The target is restriction endonuclease subunit S from Streptococcus suis.

Target sequence: MGEIEREILNPQLSPSNLFEEYSMPAFDMDRRPAYVLGKDMLSTRFKIQRSSLLINKLNVRHRRIWLVDAPSENAICSSEFLPFVSGVVNLEFLKAFFLSDETTKKMEELSTGTSNSQNRVSPKDIINFKIPLPTLPEQEAIGSFFSDLDQLITLHQRK

Starting binder sequence: DKEEDKKIIKYFKLLFKYRIKELEKLAEKSGDVDLEEQIKKMKKRYEEILKFLEEKEKKAEKQ

This is the structural model for those sequences.
């Protein structure tokens, strides 16, 4: 139903370039990317080439699921995210589904580590994950509904 | 399948309840009439989607 895109980028090879970085600290802080110079990043990242659902492969109980819609040319993410792309599954719907308690429990069961803090979900586990798939129009209705609802919450919290 | 349809309905309801309570608190606190109207519209959309999902689940039970 989709793919994990892991195009590796070394930001230090473009030390003066200003990257739009989707990192775990940025997710935890306010769900907004940070703007970081290539010289200031010590490790590699994944390039985000298209709309992606960023799924944290470690400590899945924390539910770090981040939708990147229409990424900029300089968009990158932490390698702790698995960037999921699909031409056939609505990503807003998939985000809402993965944020459920039931899905979180199933993802924990697929983890392969021997301790909770070291358990990892592989790209294969995500690609083969069995989700209930309503029709594409239903996925679009559910996905856009929660997107609109969350936008209202955010807008009125700022007032 | 029937099990999947029930799961979709369960999680749709749960995710909505949390979010709508947040919006209702914001509207009560502010007295914002436009937000109150948007909440009514979102509840109507919720009921329409829920009705559609429940009708699909009922057809699966009868077959």
């Amino acid at each position: 139903m989709g793919e994990i895109e892991r195009e590796i980028l070394n930001p230090q090879l473009s030390p003066s370039n200003l990257f739009e970085e989707y990192s775990m600290p940025a997710f935890d802080m306010d769900r907004r990317p940070a703007y970081v110079l290539g010289k200031d990043m010590l490790s590699t990242r994944f390039k985000i080439q298209r709309s992606s659902l960023l799924i944290n492969k470690l400590n899945v109980r924390h539910r770090r699921i981040w939708l990147v819609d229409a990424p900029s040319e300089n968009a990158i993410c932490s390698s702790e995210f698995l960037p999921f792309v699909s031409g056939v599954v609505n990503l807003e719907f998939l985000k809402a589904f993965f944020l459920s308690d039931e899905t979180t429990k199933k993802m924990e069961e697929l983890s392969t580590g021997t301790s909770n803090s070291q358990n990892r979900v592989s790209p294969k586990d995500i690609i083969n994950f069995k989700i209930p798939l309503p029709t594409l129009p239903e996925q679009e209705a559910i996905g856009s509904f929660f997107s609109d609802l969350d936008q209202l919450i955010t807008l009125h919290q700022r007032k | 399948d029937k099990e999947e349809d029930k799961k979709i309905i369960k999680y749709f309801k749960l995710l909505f309840k949390y979010r709508i309570k947040e919006l209702e608190k914001l509207a009560e606190k502010s007295g914002d009439v436009d937000l109150e109207e948007q909440i009514k519209k979102m509840k109507k959309r919720y009921e329409e989607i829920l009705k559609f999902l429940e009708e699909k689940e009922k057809k699966a039970e009868k077959q």

Nothing here is measured in an assay: all structures and effects on binding are a model's predictions.

## Design 1: Y11R, L15M

With Y11R and L15M in binder helix 1, the modelled interaction gets stronger. Tyr11 hydrogen-bonds to target Glu102, whereas arginine forms a salt bridge with it, hydrogen-bonds to target Ser100 and Thr103, and touches Phe97. Met15 keeps leucine's contacts with target Ala96 and Phe146 and also reaches Phe97. Fuller coverage of that ring may help, though neither mutation is tested alone. This design becomes the template, the base for further mutations.

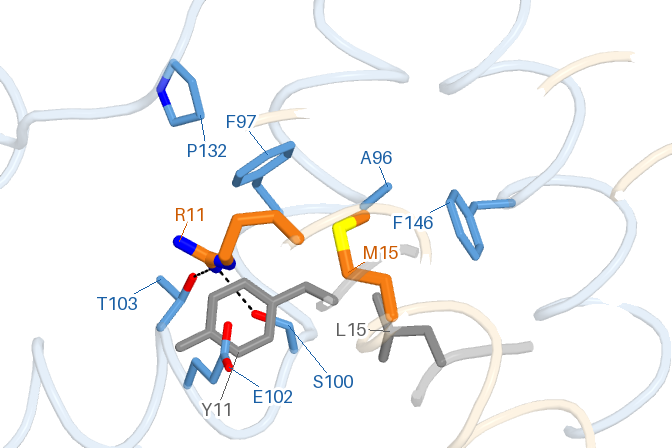
Y11R and L15M, with old side chains gray, new ones orange, and target residues including Phe97, Glu102 and Phe146 blue. In every panel, a dashed line is a polar contact in that particular model; the text goes by what most predictions agree on, which may be fewer bonds.

## Design 2: D5Y, K7E

D5Y and K7E, early in helix 1, leave the design about level with the template by the score. Binder Asp5 has no steady partner, while tyrosine lies against target Glu138 and hydrogen-bonds to it. Position 7 touches target Pro132 with either charge. Binder Leu53 and Lys56 lose their packing against Glu138, and Arg11 its bond to target Ser100, perhaps offsetting the gain. Neither mutation is kept.

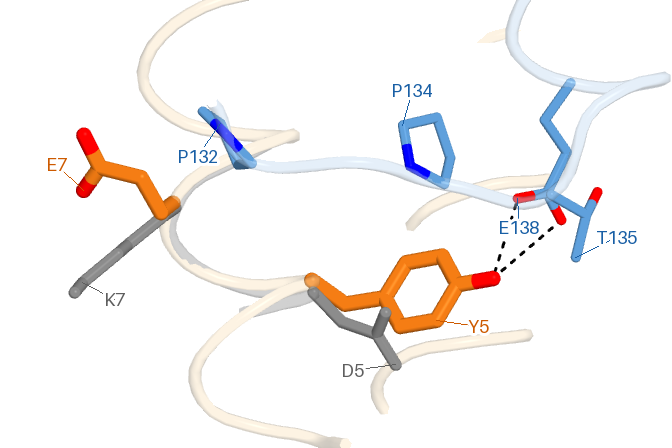
D5Y and K7E beside target Pro132, Pro134, Thr135 and Glu138.

## Design 3: I8L, F16Y

The helix 1 pair I8L and F16Y leaves the modelled interaction essentially unchanged. Leu8 retains target Pro132 and Pro134 and adds Ile142, which binder Leu53 stops touching. Tyr16 stays against target Phe145 and Phe146 but gives up Leu149. Hydrophobic contact seems merely redistributed, and the template stands.

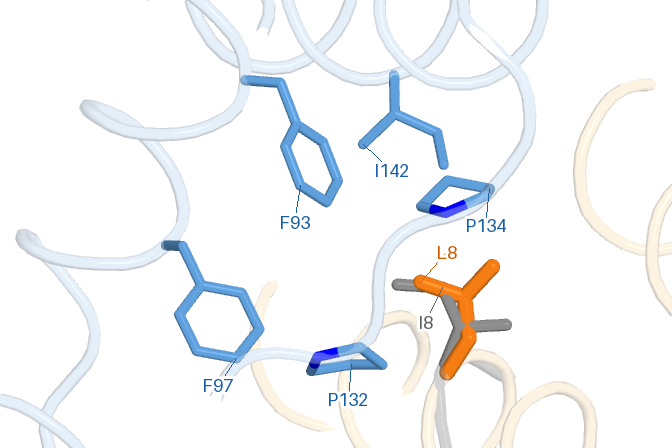
I8L among target Phe93, Phe97, Pro132, Pro134 and Ile142.

## Design 4: L23I, Q38W

Combining L23I in helix 1 with Q38W in helix 2 gives a design far inferior by the score. In the template, Leu23 rests on target Leu149, Leu152 and Ile153, and binder Gln38 also meets Leu152. The variant cannot be placed reliably, so its contacts are unknown. Isoleucine's branching near the backbone or tryptophan's bulk may fit this patch poorly. Both are discarded.

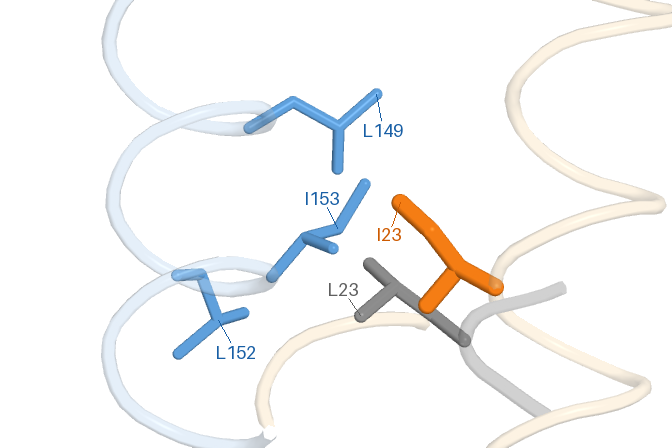
L23I with target Leu149, Leu152 and Ile153.

## Design 5: R11I, E22D

After R11I and E22D in helix 1, the modelled interaction is about as strong as before. Ile11 gives up arginine's polar bonds to target Ser100, Glu102 and Thr103, but keeps Phe97 and adds Pro132. The shorter Asp22 loses the hydrogen bond to target Gln157. These polar links appear dispensable, or replaceable by nonpolar contact. The template keeps Arg11 and Glu22.

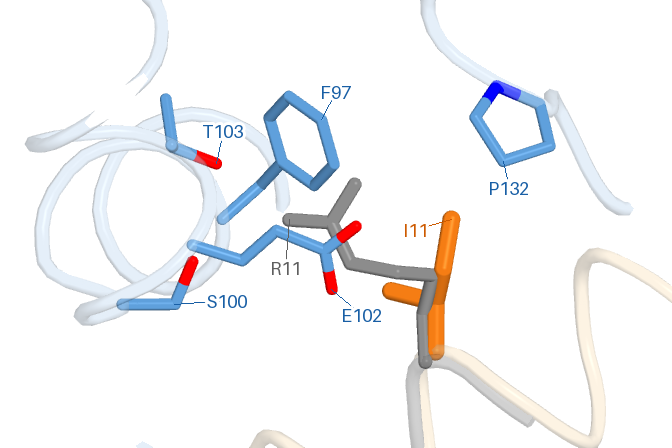
R11I near target Phe97, Ser100, Glu102, Thr103 and Pro132.

## Design 6: F12Y, I49Q, F52N, K56L

F12Y in helix 1 joins I49Q, F52N and K56L in helix 2, and the modelled interaction gets much weaker. The template's Phe12 sits among target Ile142, Phe145 and Phe146. Binder Ile49 also touches Phe145, while Phe52 and Lys56 meet target Glu138, the lysine through a salt bridge. No trustworthy arrangement emerges for the variant. Adding polar groups to a hydrophobic interface is a plausible cause, but no single mutation can be blamed, and none is retained.

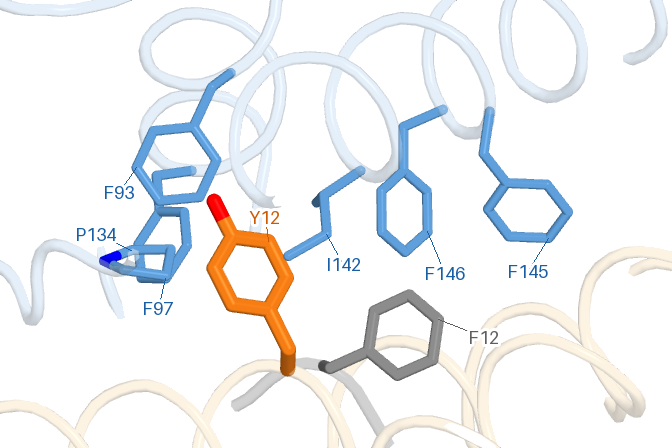
F12Y, overlaid on the template's pose, with target Ile142, Phe145 and Phe146.

## Design 7: K7E, M15L, F16Y, K56N

With K7E, M15L and F16Y in helix 1 and K56N in helix 2, the design roughly ties by the score. Glu7 only grazes target Pro132, Leu15 trades target Ala96 and Phe97 for Ser100, and Tyr16 again loses target Leu149. Asn56 replaces the salt bridge to target Glu138 with a hydrogen bond. New contacts from binder Glu22 to target Ile153 and binder Ile49 to target Ala141 may compensate. The template is unchanged.

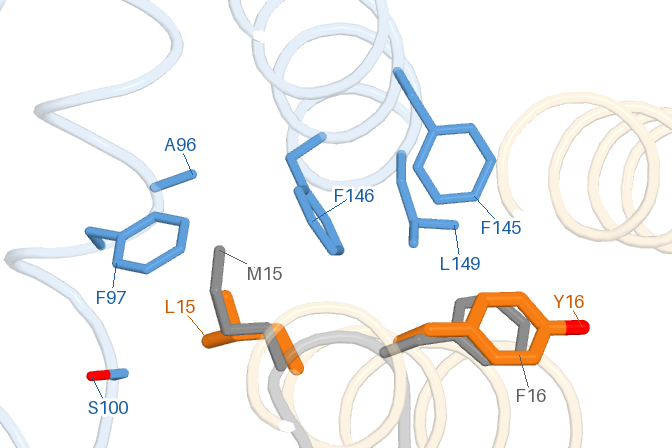
M15L and F16Y beside target Ala96, Phe97, Ser100, Phe145, Phe146 and Leu149.

## Design 8: R11A, L23Q, D32A, L53R

R11A and L23Q in helix 1, D32A in the loop and L53R in helix 2 make the design greatly inferior by the score. Its position on the target is uncertain, leaving only the old contacts to interpret. Binder Arg11 was replaceable in design 5, and Asp32 hardly reaches the target. Suspicion therefore falls on the polar replacements for Leu23, which faces target Leu149, Leu152 and Ile153, and for binder Leu53, which meets target Glu138 and Ile142. All four are dropped.

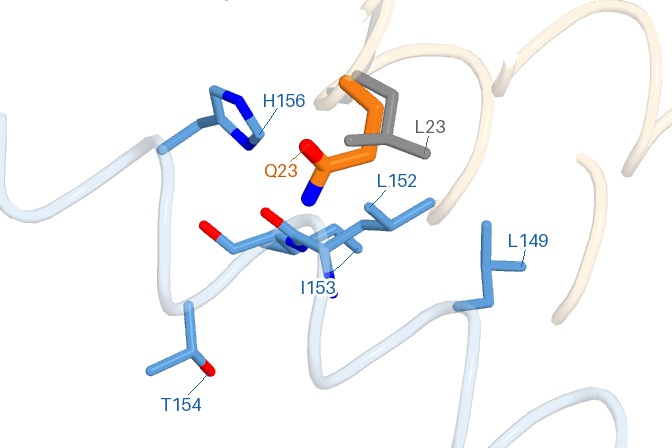
L23Q, overlaid on the template's pose, near target Leu149, Leu152 and Ile153.

## Design 9: E4M, D5Y, K10R, M42F

The design carrying E4M, D5Y and K10R in helix 1 and M42F in helix 2 is superior by the score. Met4 exchanges a hydrogen bond to the backbone of target Leu133 for packing along the loop from Pro132 to Pro134. Two previously idle binder positions engage: Tyr5 hydrogen-bonds to target Glu138, and Arg10 forms a salt bridge with target Glu102. Phe42 keeps methionine's contacts with target Phe145, Asp148 and Leu149 and adds Leu152.

D5Y brought no net gain in design 2, so the wider nonpolar coverage or the new charge pair may matter more. All four mutations enter the template.

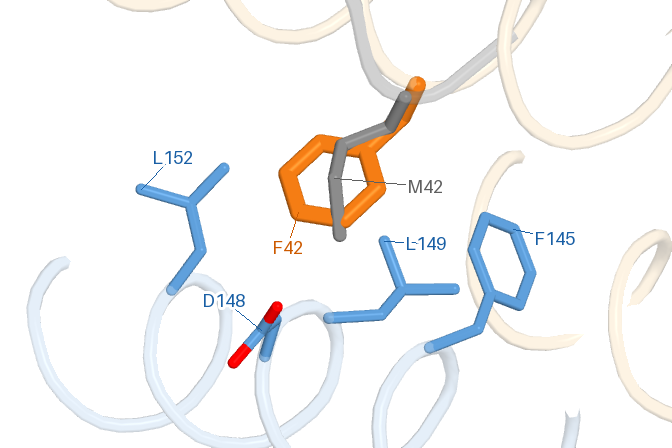
M42F against target Phe145, Asp148, Leu149 and Leu152.

## Design 10: F12T, M15R

F12T and M15R, in the middle of helix 1, make the modelled interaction far weaker. Where Phe12 spans target Ile142, Phe145 and Phe146, the small threonine reaches only Phe146. Arg15 gains a salt bridge to target Asp150 but leaves Phe97, and binder Arg19 stops packing against target Phe146 and Asp150. The charge pair apparently cannot repay the lost hydrophobic contact. Neither mutation is carried forward.

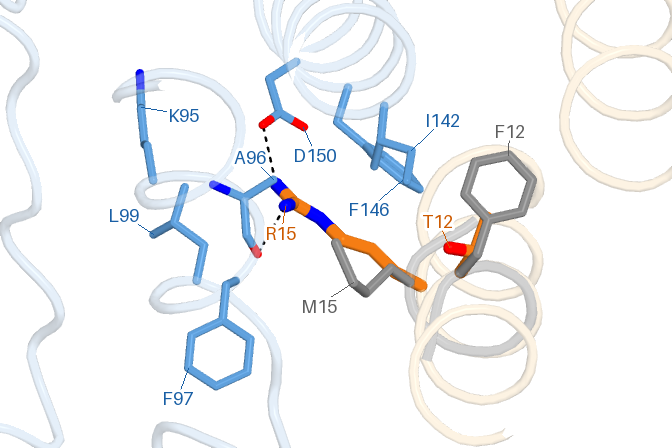
F12T and M15R with target Ala96, Phe97, Ile142, Phe146 and Asp150.

## Design 11: M15Y, F16L

The neighbouring helix 1 mutations M15Y and F16L yield a design inferior by a wide margin on the score. Tyr15 hydrogen-bonds to target Asp150 but loses Ala96 and Phe97. Leu16 keeps target Phe145 while losing Phe146 and Leu149. As in design 10, binder Ile8 leaves target Phe93 and binder Arg19 loses packing, suggesting that changes here disturb the fit along the helix. The template stays.

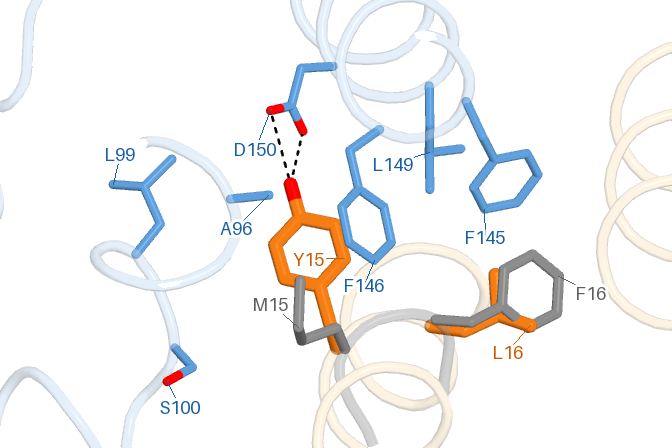
M15Y and F16L near target Ala96, Phe145, Phe146, Leu149 and Asp150.

## Design 12: D32K, L35F, R45F, F52W

D32K in the loop, with L35F, R45F and F52W in helix 2, makes little difference to the modelled interaction. Lys32 and Phe45 forfeit salt bridges to target Lys159 and Asp148, respectively. Phe35 touches target Leu152 and His156 just as leucine does, and binder Trp52 adds target Ala141. Extra aromatic surface may balance the lost charge pairs. None is adopted.

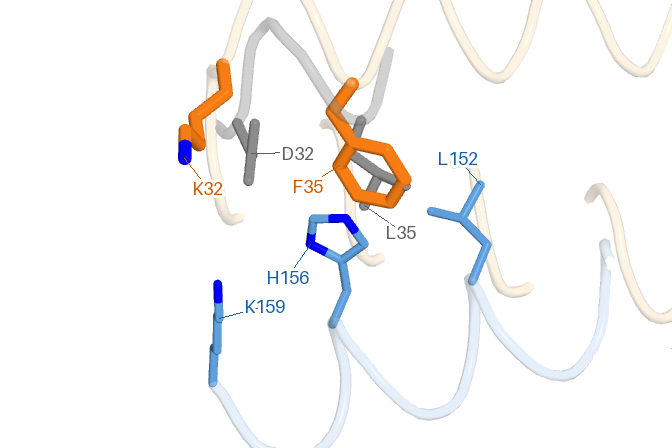
L35F and D32K beside target Leu152, His156 and Lys159.

## Design 13: I8L, F16Y

I8L and F16Y return on the current template, and the modelled interaction gets stronger. Binder Ile8 here touches target Phe93, Pro132 and Pro134, and leucine extends this to Phe97 and Ile142. Tyr16 again loses target Leu149, while binder Tyr5 gains target Pro134.

The same pair was neutral in design 3, where Leu8 reached neither phenylalanine. The mutations from design 9 may seat the helix so that leucine fills this hydrophobic pocket better, although Tyr16's share is not isolated. Both join the template.

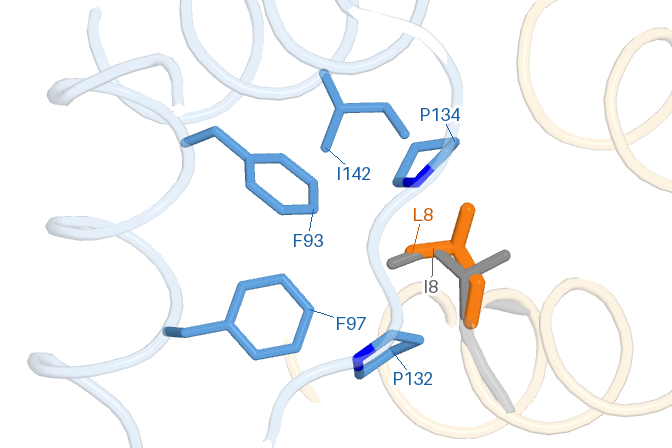
I8L with target Phe93, Phe97, Pro132, Pro134 and Ile142.

## Design 14: Y18K, I39V

Y18K in helix 1 and I39V in helix 2 give a design comparable to the template by the score. Tyr18 has no steady target contact. Lysine forms a salt bridge with target Asp101 but also approaches the target's positive Arg63, so attraction and repulsion may cancel. Binder position 39 stays off the interface with either side chain. Neither mutation is kept.

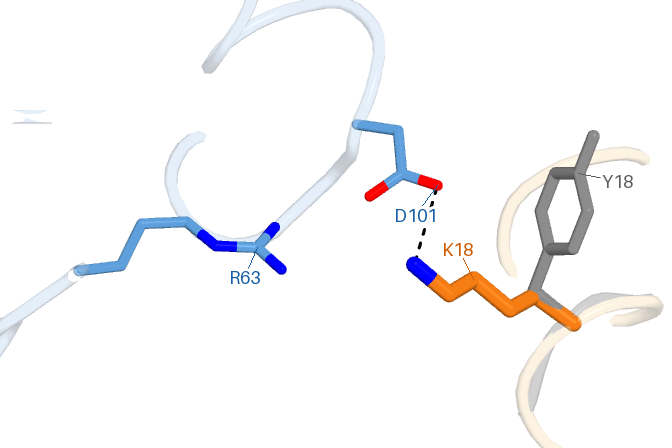
Y18K near target Arg63 and Asp101.

## Design 15: R10I, R19E

With R10I and R19E in helix 1, the modelled interaction gets weaker. Ile10 loses the salt bridge to target Glu102. Binder Arg19 pairs with target Asp150, hydrogen-bonds to the Ala96 backbone and lies along Phe146, Leu149 and Ile153. Glutamate keeps only part of that packing and puts a negative charge beside Asp150. This reversal is the likelier cause, though the mutations are not separated. The template retains both arginines.

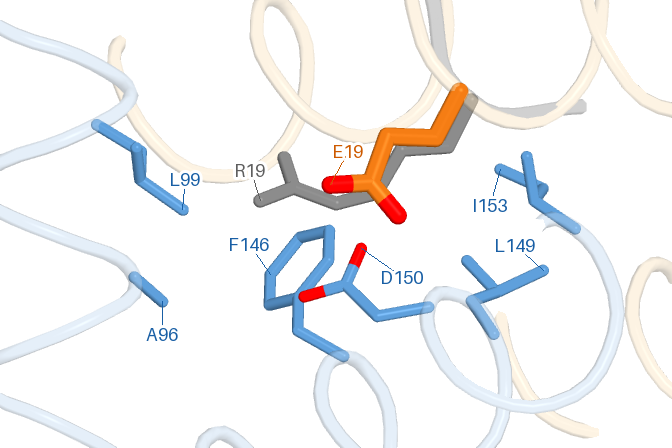
R19E beside target Ala96, Phe146, Leu149, Asp150 and Ile153.

## Design 16: L8A, Q38N, Y46M, F52M

L8A in helix 1, together with Q38N, Y46M and F52M in helix 2, is inferior by the score. Ala8 touches only target Pro132, abandoning Phe93, Phe97, Pro134 and Ile142. The helix 2 replacements keep their respective target partners, Leu152, Phe145 and Glu138, which points to the vacated pocket as the probable cost. These mutations are set aside.

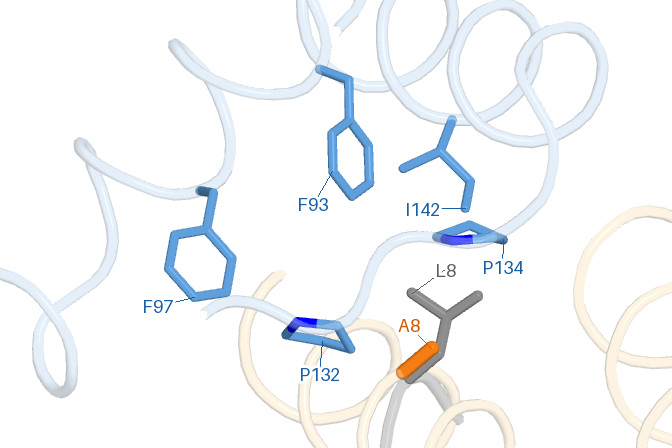
L8A among target Phe93, Phe97, Pro132, Pro134 and Ile142.

## What the predictions favor

Design 13 is the best overall and far superior to the start by the score, with a confidently predicted interface. It carries E4M, D5Y, I8L, K10R, Y11R, L15M, F16Y and M42F.

Final sequence: DKEMYKKLIRRFKLMYKYRIKELEKLAEKSGDVDLEEQIKKFKKRYEEILKFLEEKEKKAEKQ

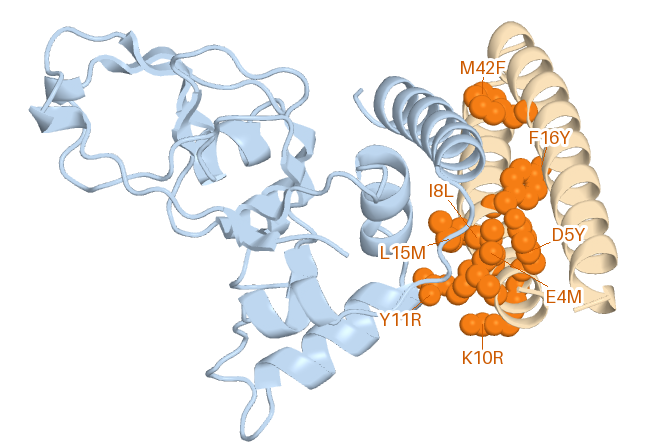
The final complex, with the target pale blue, the binder pale orange and side chains that differ from the start as orange spheres.

The predictions favor a continuous hydrophobic face on the binder. Leu8 fills the pocket around target Phe93, Phe97 and Ile142, with binder Met4 along the adjoining proline loop. Target Phe145 and Phe146 are covered by binder Phe12, methionine or leucine at 15, and an aromatic ring at 16. Binder Leu23 and Phe42 continue the face over target Leu149 and Leu152.

At the edge, the predictions favor positive side chains near target acids, with binder Arg19 facing Asp150 and binder Arg10 facing Glu102. Binder positions 11, 22, 32, 45 and 56 are more forgiving in the combinations tried. The changes to avoid, all inferred from combined mutations, are shrinking binder residues 8, 12 or 16, placing large polar side chains at 15, adding polarity at 12 or 23, reshaping the packing at 23 and 38, and setting an acid against target Asp150.